Nanobody design against a dinitrogenase iron-molybdenum cofactor biosynthesis protein

Target, from Thermodesulfobacteriota: MATGPDAADPGIAHFPTPRRYTMRIAIASTDGKSVNEHFGRTLQFWIYDLGPDGVRFVAARPVTPLSTGDPHHPFDEGRFAGIAEAIEDCRRVYCARIGDRPAAELAARGIEVVVQPGPLPAAP

Starting nanobody, numbered sequentially along the chain: QVQLVESGGGLVQAGGSLRLACIASGRTSDIFATAWFRQAPGKEREFVAAILESIGYPYYGESVKGRFTISRDNAKNTVYLQMNRLKPEDTAVYFCAASRNGNLKVRLPEKYDFWGQGTQVTVSS

A model of the two together, with the target as the first chain:
Amino acid sequence: MATGPDAADPGIAHFPTPRRYTMRIAIASTDGKSVNEHFGRTLQFWIYDLGPDGVRFVAARPVTPLSTGDPHHPFDEGRFAGIAEAIEDCRRVYCARIGDRPAAELAARGIEVVVQPGPLPAAP
Amino acid sequence: QVQLVESGGGLVQAGGSLRLACIASGRTSDIFATAWFRQAPGKEREFVAAILESIGYPYYGESVKGRFTISRDNAKNTVYLQMNRLKPEDTAVYFCAASRNGNLKVRLPEKYDFWGQGTQVTVSS
Repeated sequence: MATGPDAADPGIAHFPTPRRYTMRIAIASTDGKSVNEHFGRTLQFWIYDLGPDGVRFVAARPVTPLSTGDPHHPFDEGRFAGIAEAIEDCRRVYCARIGDRPAAELAARGIEVVVQPGPLPAAP
Repeated sequence: QVQLVESGGGLVQAGGSLRLACIASGRTSDIFATAWFRQAPGKEREFVAAILESIGYPYYGESVKGRFTISRDNAKNTVYLQMNRLKPEDTAVYFCAASRNGNLKVRLPEKYDFWGQGTQVTVSS
């Protein structure tokens, strides 16, 4: 299901934001249309450029999840670094939930976290 | 697929306020963006406002900036248009529309896949 351009865009795309758009965002999502994933459990981030006249899909960027649901491994710095690299060009990240430590790490990197609480997809 | 129903239209004095609601049902997870358009008799359809459903990012037509506010209910399925300081020129049928597409020029009616039947707003002087 394509939520972005009809062209077959590759997974990871860090190309520059066109001048017509003013902000790049990342969405933790199963489908690119709803903010329905934990920051730490999403399998990908959906990247959009927002501008004064509209929005364009940039890419879906796969990540290794920060969390596997194991309460004994609450924070993996290596996995976090991979996620941070995947969204480093984004001004904001939207997610349904996020832990305090990942939120603090994103803030330290100048990435605004916006939490939009809502139902989550069923756990696999 | 998706059904949209508008409510909140009516007759109001100039300078007054109305709040329109667009209630979505069906496969509402398909909705990427919701917009309001309006059409007065003898005129072309005009873009009023849009909101990106997932993130709540709003867009406004030039003639309504500063007077109208689009918002969504975080519980979902409803998008509101708060219309303040209404003028006779705002008299029109207001239509709710929704798009499935994440590449969207918000002002273009052809980018919207689903449309409501419209609600009349009449502003008397």

Every structure and binding effect here comes from computational prediction rather than measurement.

Candidate 1. I55S+L104H is predicted to be far worse than the current lead, the starting nanobody. In the lead, CDR2 Ile55 nestles among target Ile25, Ile27, Leu50 and Tyr94, while CDR3 Leu104 makes a backbone hydrogen bond with target Val55. The variant cannot be placed reliably. Serine probably suits that hydrophobic patch poorly, but either mutation could be responsible.

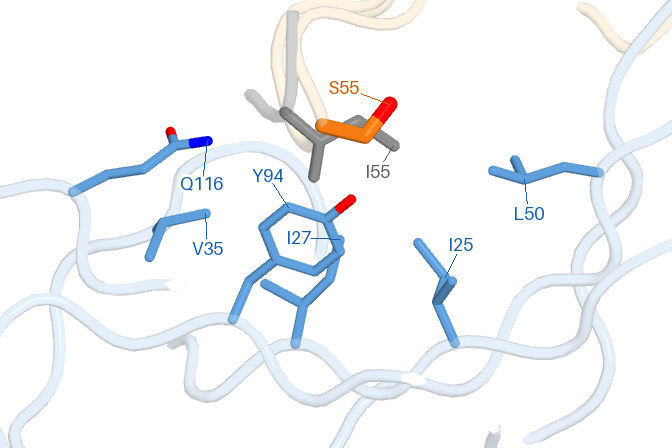
I55S overlaid on the lead's pose near target Ile25, Ile27, Leu50 and Tyr94, with the old side chain gray, the new one orange and the target blue. Throughout, dashed lines are the polar contacts of just the one model drawn; some don't hold up in repeat predictions, and the text doesn't count them.

Candidate 2. Y59T+L104W likely binds far more weakly than the current lead. CDR2 Tyr59 lies against target Pro52 and Gly54 and hydrogen-bonds to the backbone of target Gly51 and Gly54. Threonine may fall short of this loop, and tryptophan may crowd the neighboring strand, but no dependable pose emerges to show either.

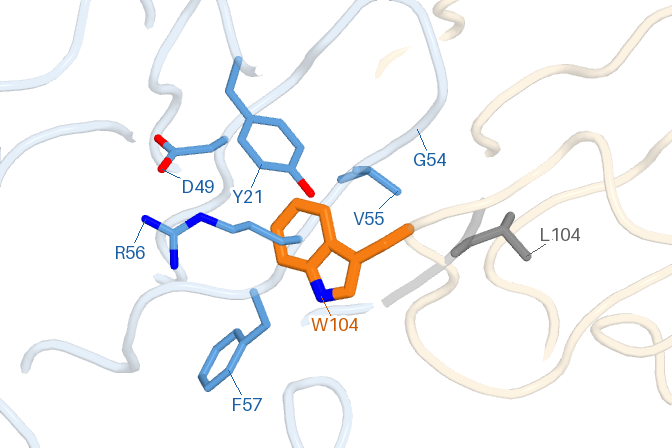
L104W overlaid on the lead's pose near target Val55, Arg56 and Phe57.

Candidate 3. All told, N103S is predicted to bind more strongly, and it becomes the current lead. In CDR3, serine keeps asparagine's hydrogen bond to the backbone of target Phe57, and binder Leu104 now rests against target Val55. The shorter side chain may let the loop settle closer to the strand.

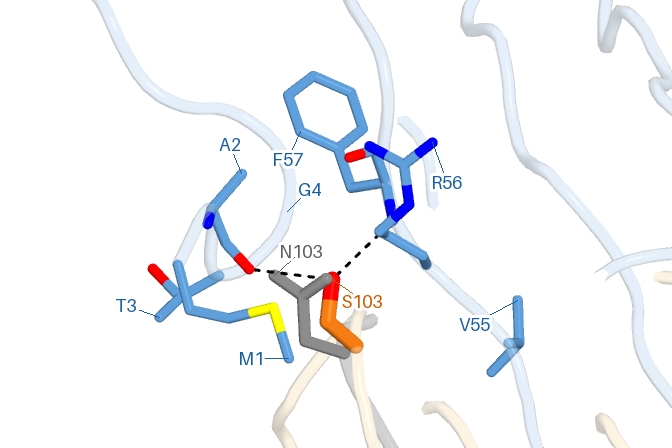
N103S beside target Val55, Arg56 and Phe57.

Candidate 4. S103M+K105D probably brings a large loss in predicted affinity. Binder Lys105 sits near the like charge of target Arg20, so aspartate looks chemically sensible, but methionine lacks the hydroxyl of binder Ser103. The variant has no convincing placement, and the two effects cannot be separated.

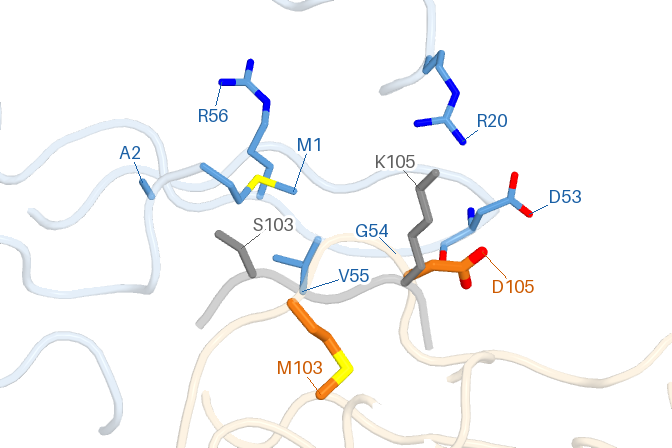
S103M+K105D overlaid on the lead's pose near target Arg20, Val55 and Arg56.

Candidate 5. After F32P, the binder is expected to lose much of its affinity. CDR1 Phe32 leans against target Tyr48 and Val55, and with proline the model finds no trustworthy complex. Losing the aromatic ring, constraining the loop, or both could explain this.

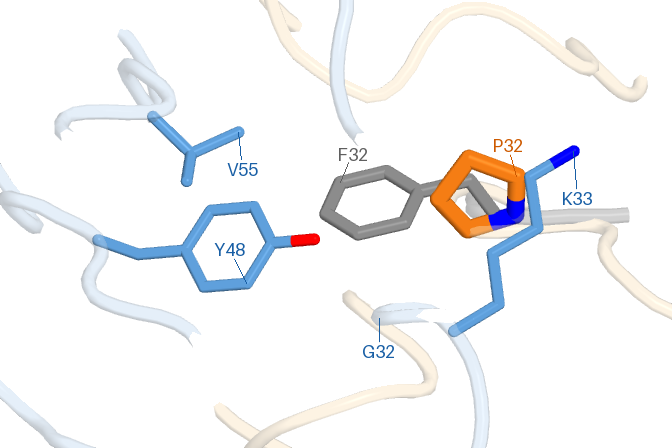
F32P overlaid on the lead's pose near target Tyr48 and Val55.

Candidate 6. If G102K is made, predicted binding is far poorer. CDR3 Gly102 only grazes target Tyr48, Val55, Arg56 and Phe57, and the lysine variant's position is uncertain. A positive charge may be unwelcome beside these largely nonpolar residues and an arginine.

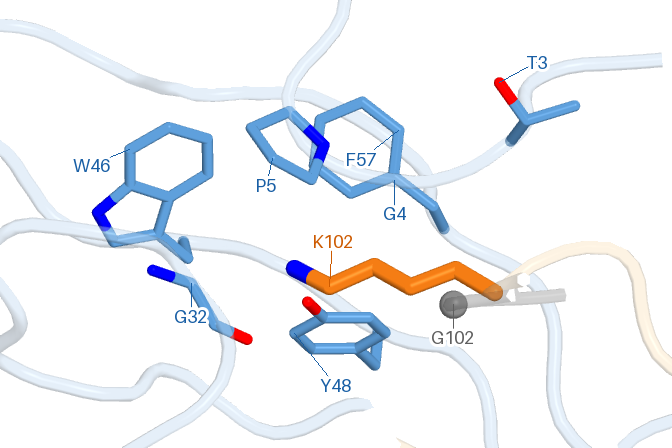
G102K overlaid on the lead's pose near target Trp46, Tyr48 and Phe57.

Candidate 7. S54H against the current lead comes out worse in the prediction. In CDR2, histidine keeps serine's contact with target Lys33 and adds target Ser34, but framework Arg72 loses its hydrogen bond to target Gln116. Binder Lys105 also parts from target Arg20. The larger ring may shift the binder at more cost than its new contact repays.

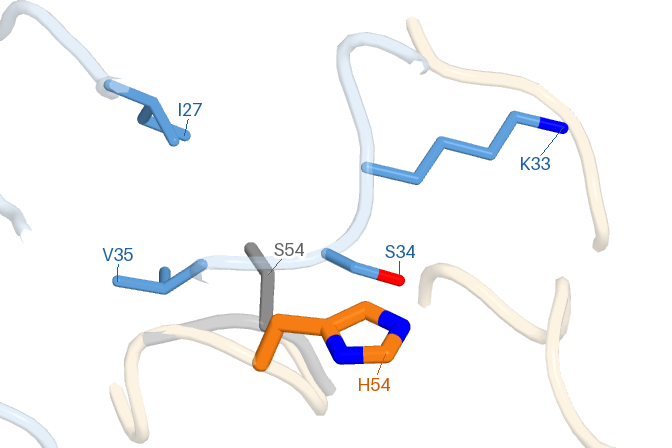
S54H beside target Lys33 and Ser34.

Candidate 8. S29K+Y59F likely matches the current lead in predicted affinity and is not kept. CDR1 position 29 only brushes target Lys33 with either side chain. Binder Phe59 stays against target Pro52 and Gly54 without tyrosine's hydrogen bonds, while binder Ile55 loses touch with target Ile25. The hydroxyl seems dispensable, unless the lysine compensates.

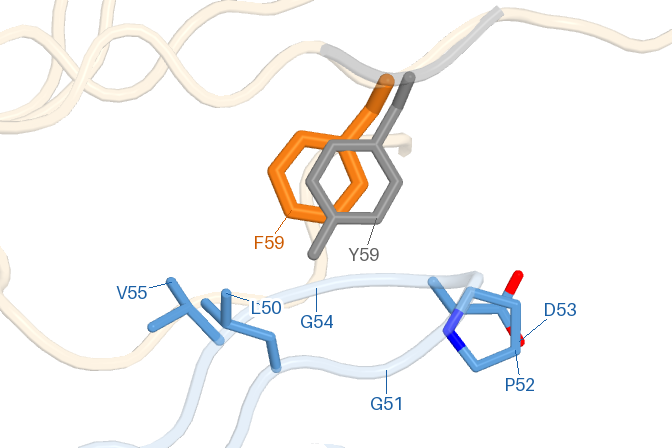
Y59F beside target Gly51, Pro52 and Gly54.

Candidate 9. Overall, L104M is modelled to bind more weakly. Methionine preserves the backbone bond with target Val55 but loses leucine's packing there. Binder Val106 gains contact with target Gly54 and binder Lys105 moves away from target Arg20, yet neither makes up the difference. Leucine's branched shape probably fits the valine better.

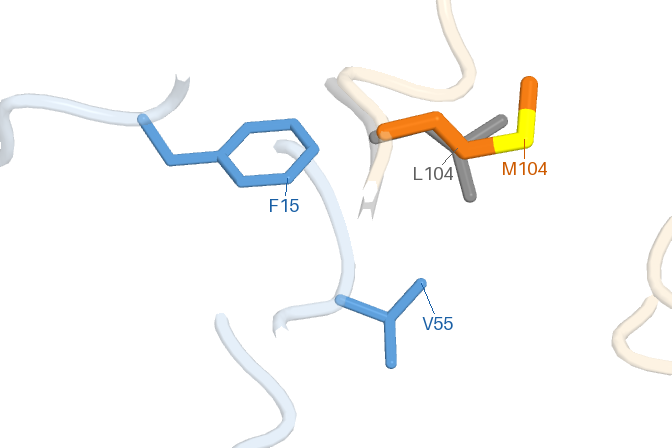
L104M with target Phe15 and Val55.

Candidate 10. My read on D30Y+F32V is a large drop in predicted affinity. In CDR1, Asp30 makes a backbone hydrogen bond to target Lys33, and Phe32 covers target Tyr48 and Val55. The variant yields no credible pose. Removing the ring is again a suspect, though tyrosine may contribute.

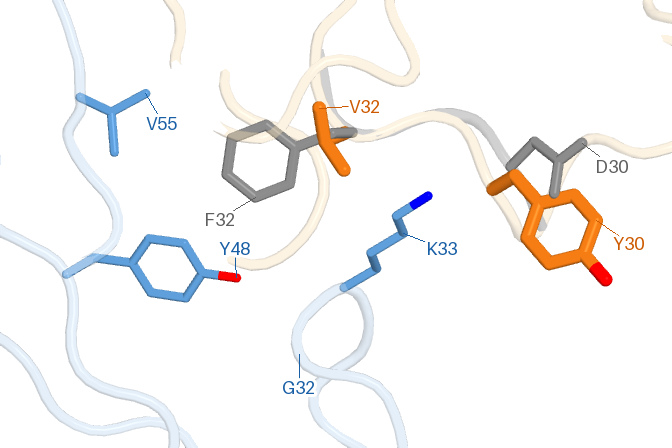
D30Y+F32V overlaid on the lead's pose near target Lys33, Tyr48 and Val55.

Candidate 11. With L104Y, the binder is expected to fall far below the current lead in affinity. Binder Leu104 meets target Val55 through both backbone and side chain, whereas the tyrosine variant cannot be positioned with confidence. A ring may disrupt this close pairing, which also fits the histidine and tryptophan candidates.

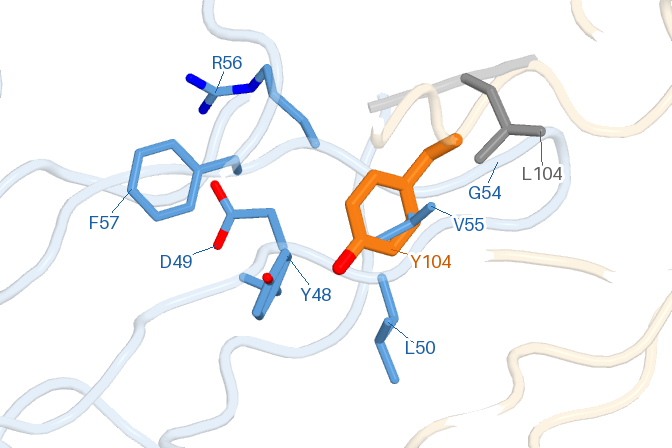
L104Y overlaid on the lead's pose near target Tyr48, Val55 and Phe57.

Candidate 12. If S103W is made, modelled binding is much poorer. Tryptophan trades the hydrogen bond to target Phe57 for contact with target Pro5 and Arg56. Binder Ser54 gains a bond to target Lys33 and binder Val106 touches target Gly54, but binder Asp30 loses its bond to that lysine, and binder Ile55 leaves target Ile25 and Ile27. The bulk appears to unseat distant loops.

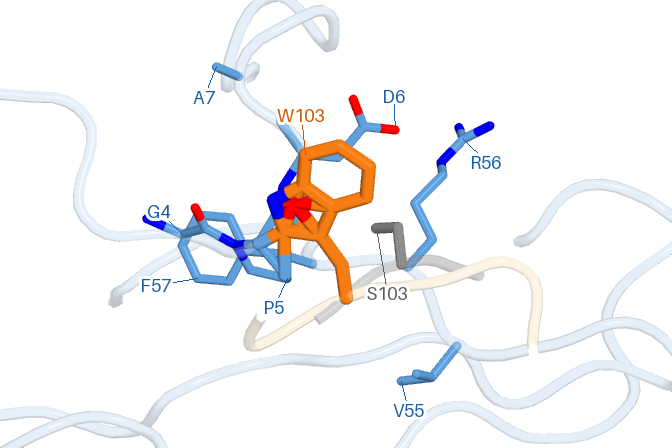
S103W beside target Pro5, Arg56 and Phe57.

Candidate 13. S54A+R100P versus the current lead is predicted to be better, and both mutations carry forward. Binder Ala54 touches target Ser34 as well as Lys33. CDR3 Pro100 keeps arginine's backbone bond to that lysine while removing a positive charge and perhaps stiffening the loop. Binder Gly102 gains a backbone bond with target Phe57, binder Val106 meets target Gly54, and binder Lys105 clears target Arg20. Neither mutation can be credited alone.

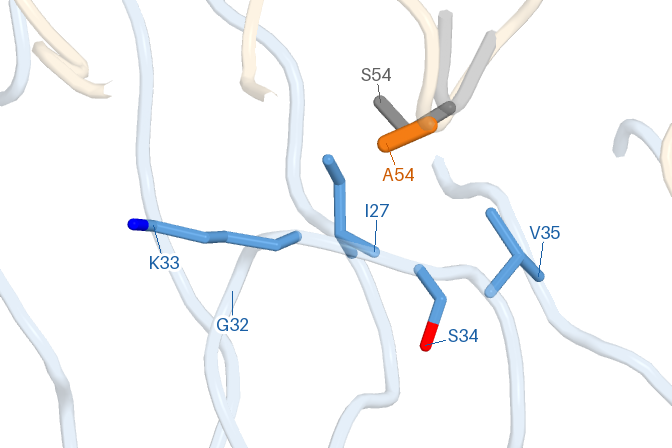
S54A beside target Lys33 and Ser34.

Candidate 14. S29F+S103Y likely falls well short of the current lead in predicted affinity. Binder Phe29 remains peripheral, while binder Tyr103 swaps the bond to target Phe57 for contact with target Arg56. Binder Arg107 gains a bond to target Pro52, but binder Ile55 and Leu104 lose their packing against target Leu50 and Val55, respectively. The resemblance to S103W points toward the tyrosine.

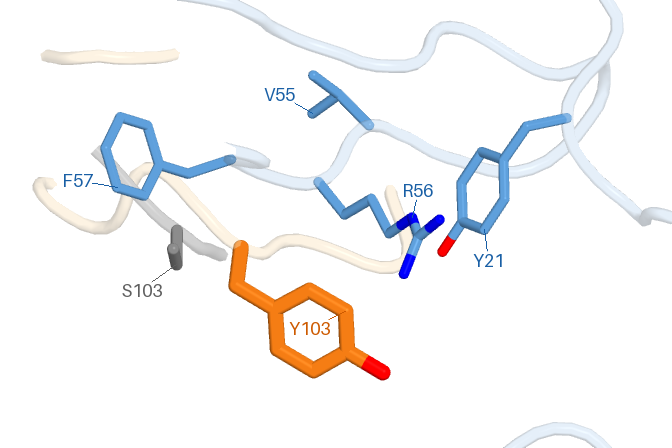
S103Y beside target Val55, Arg56 and Phe57.

Candidate 15. All told, E53M+G102L is predicted to bind more tightly, and it becomes the current lead. CDR2 position 53 makes no lasting target contact before or after. Binder Leu102 gives up glycine's backbone bond but lies against target Lys33, Trp46 and Phe57. Binder Phe32 also reaches target Lys33, and binder Arg107 bonds to target Pro52, while binder Tyr59 loses its bond to target Gly51. Leucine's hydrophobic fit is a plausible cause, though it is not tested alone.

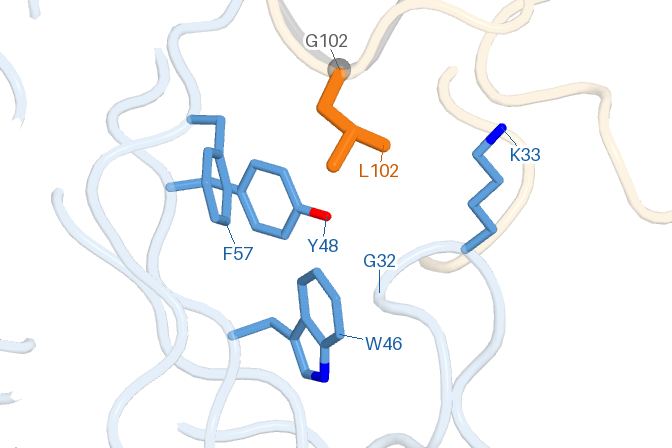
G102L beside target Lys33, Trp46 and Phe57.

Candidate 16. L102Y+L104F probably costs a great deal of predicted affinity. Both CDR3 residues leave their partners for another surface: Tyr102 contacts target Ile98, Ala103, Val113 and Val115 and hydrogen-bonds to target Asp100, while Phe104 meets target Ala107, Gly110, Ile111 and Glu112. Binder Ile55 loses its backbone bond to target Gln116. The rings may not fit the original site together.

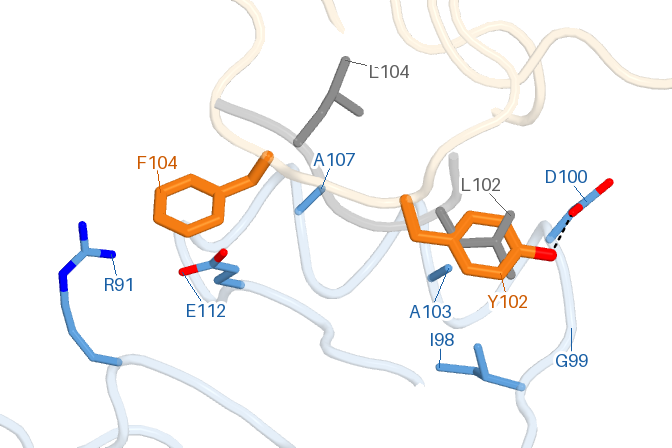
L102Y+L104F near target Ile98, Asp100, Ala107 and Glu112, with the previous binder overlaid on the new pose.

The best design is candidate 15, which carries E53M+S54A+R100P+G102L+N103S and is predicted to bind far better than the start, with a confidently modelled interface: QVQLVESGGGLVQAGGSLRLACIASGRTSDIFATAWFRQAPGKEREFVAAILMAIGYPYYGESVKGRFTISRDNAKNTVYLQMNRLKPEDTAVYFCAASPNLSLKVRLPEKYDFWGQGTQVTVSS

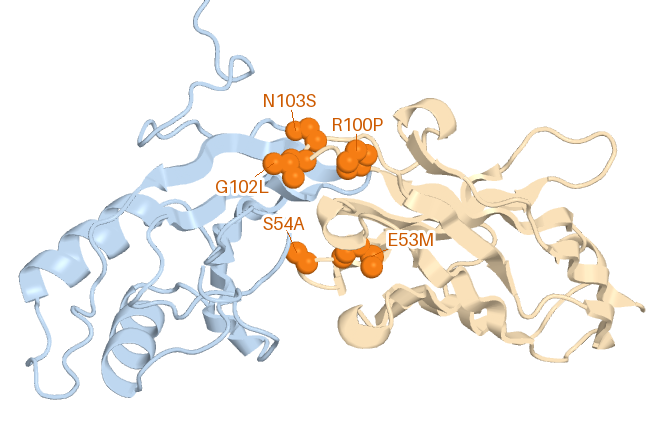
The final complex, with the target pale blue, the binder pale orange and the side chains changed from the start as orange spheres.

The predictions favor a CDR3 that lies closely along target Asp53 to Phe57. On the binder, that means leucine at 102 against the target's aromatic patch, a small hydrogen-bonding serine at 103, and leucine at 104 against target Val55. Binder Val106 and Arg107 hold target Asp53 by a backbone bond and a salt bridge, though neither is varied here.

Elsewhere on the binder, they favor keeping Phe32, hydrophobic Ile55 and a ring at 59, whose hydroxyl appears optional. Ala54 and Pro100, supported only as a pair, sit by target Lys33. The substitutions to avoid are lysine at 102, bulky residues at 103, methionine or rings at 104, histidine at 54 and replacements that strip the ring from 32. New contacts do not pay off in these predictions when they displace the established ones.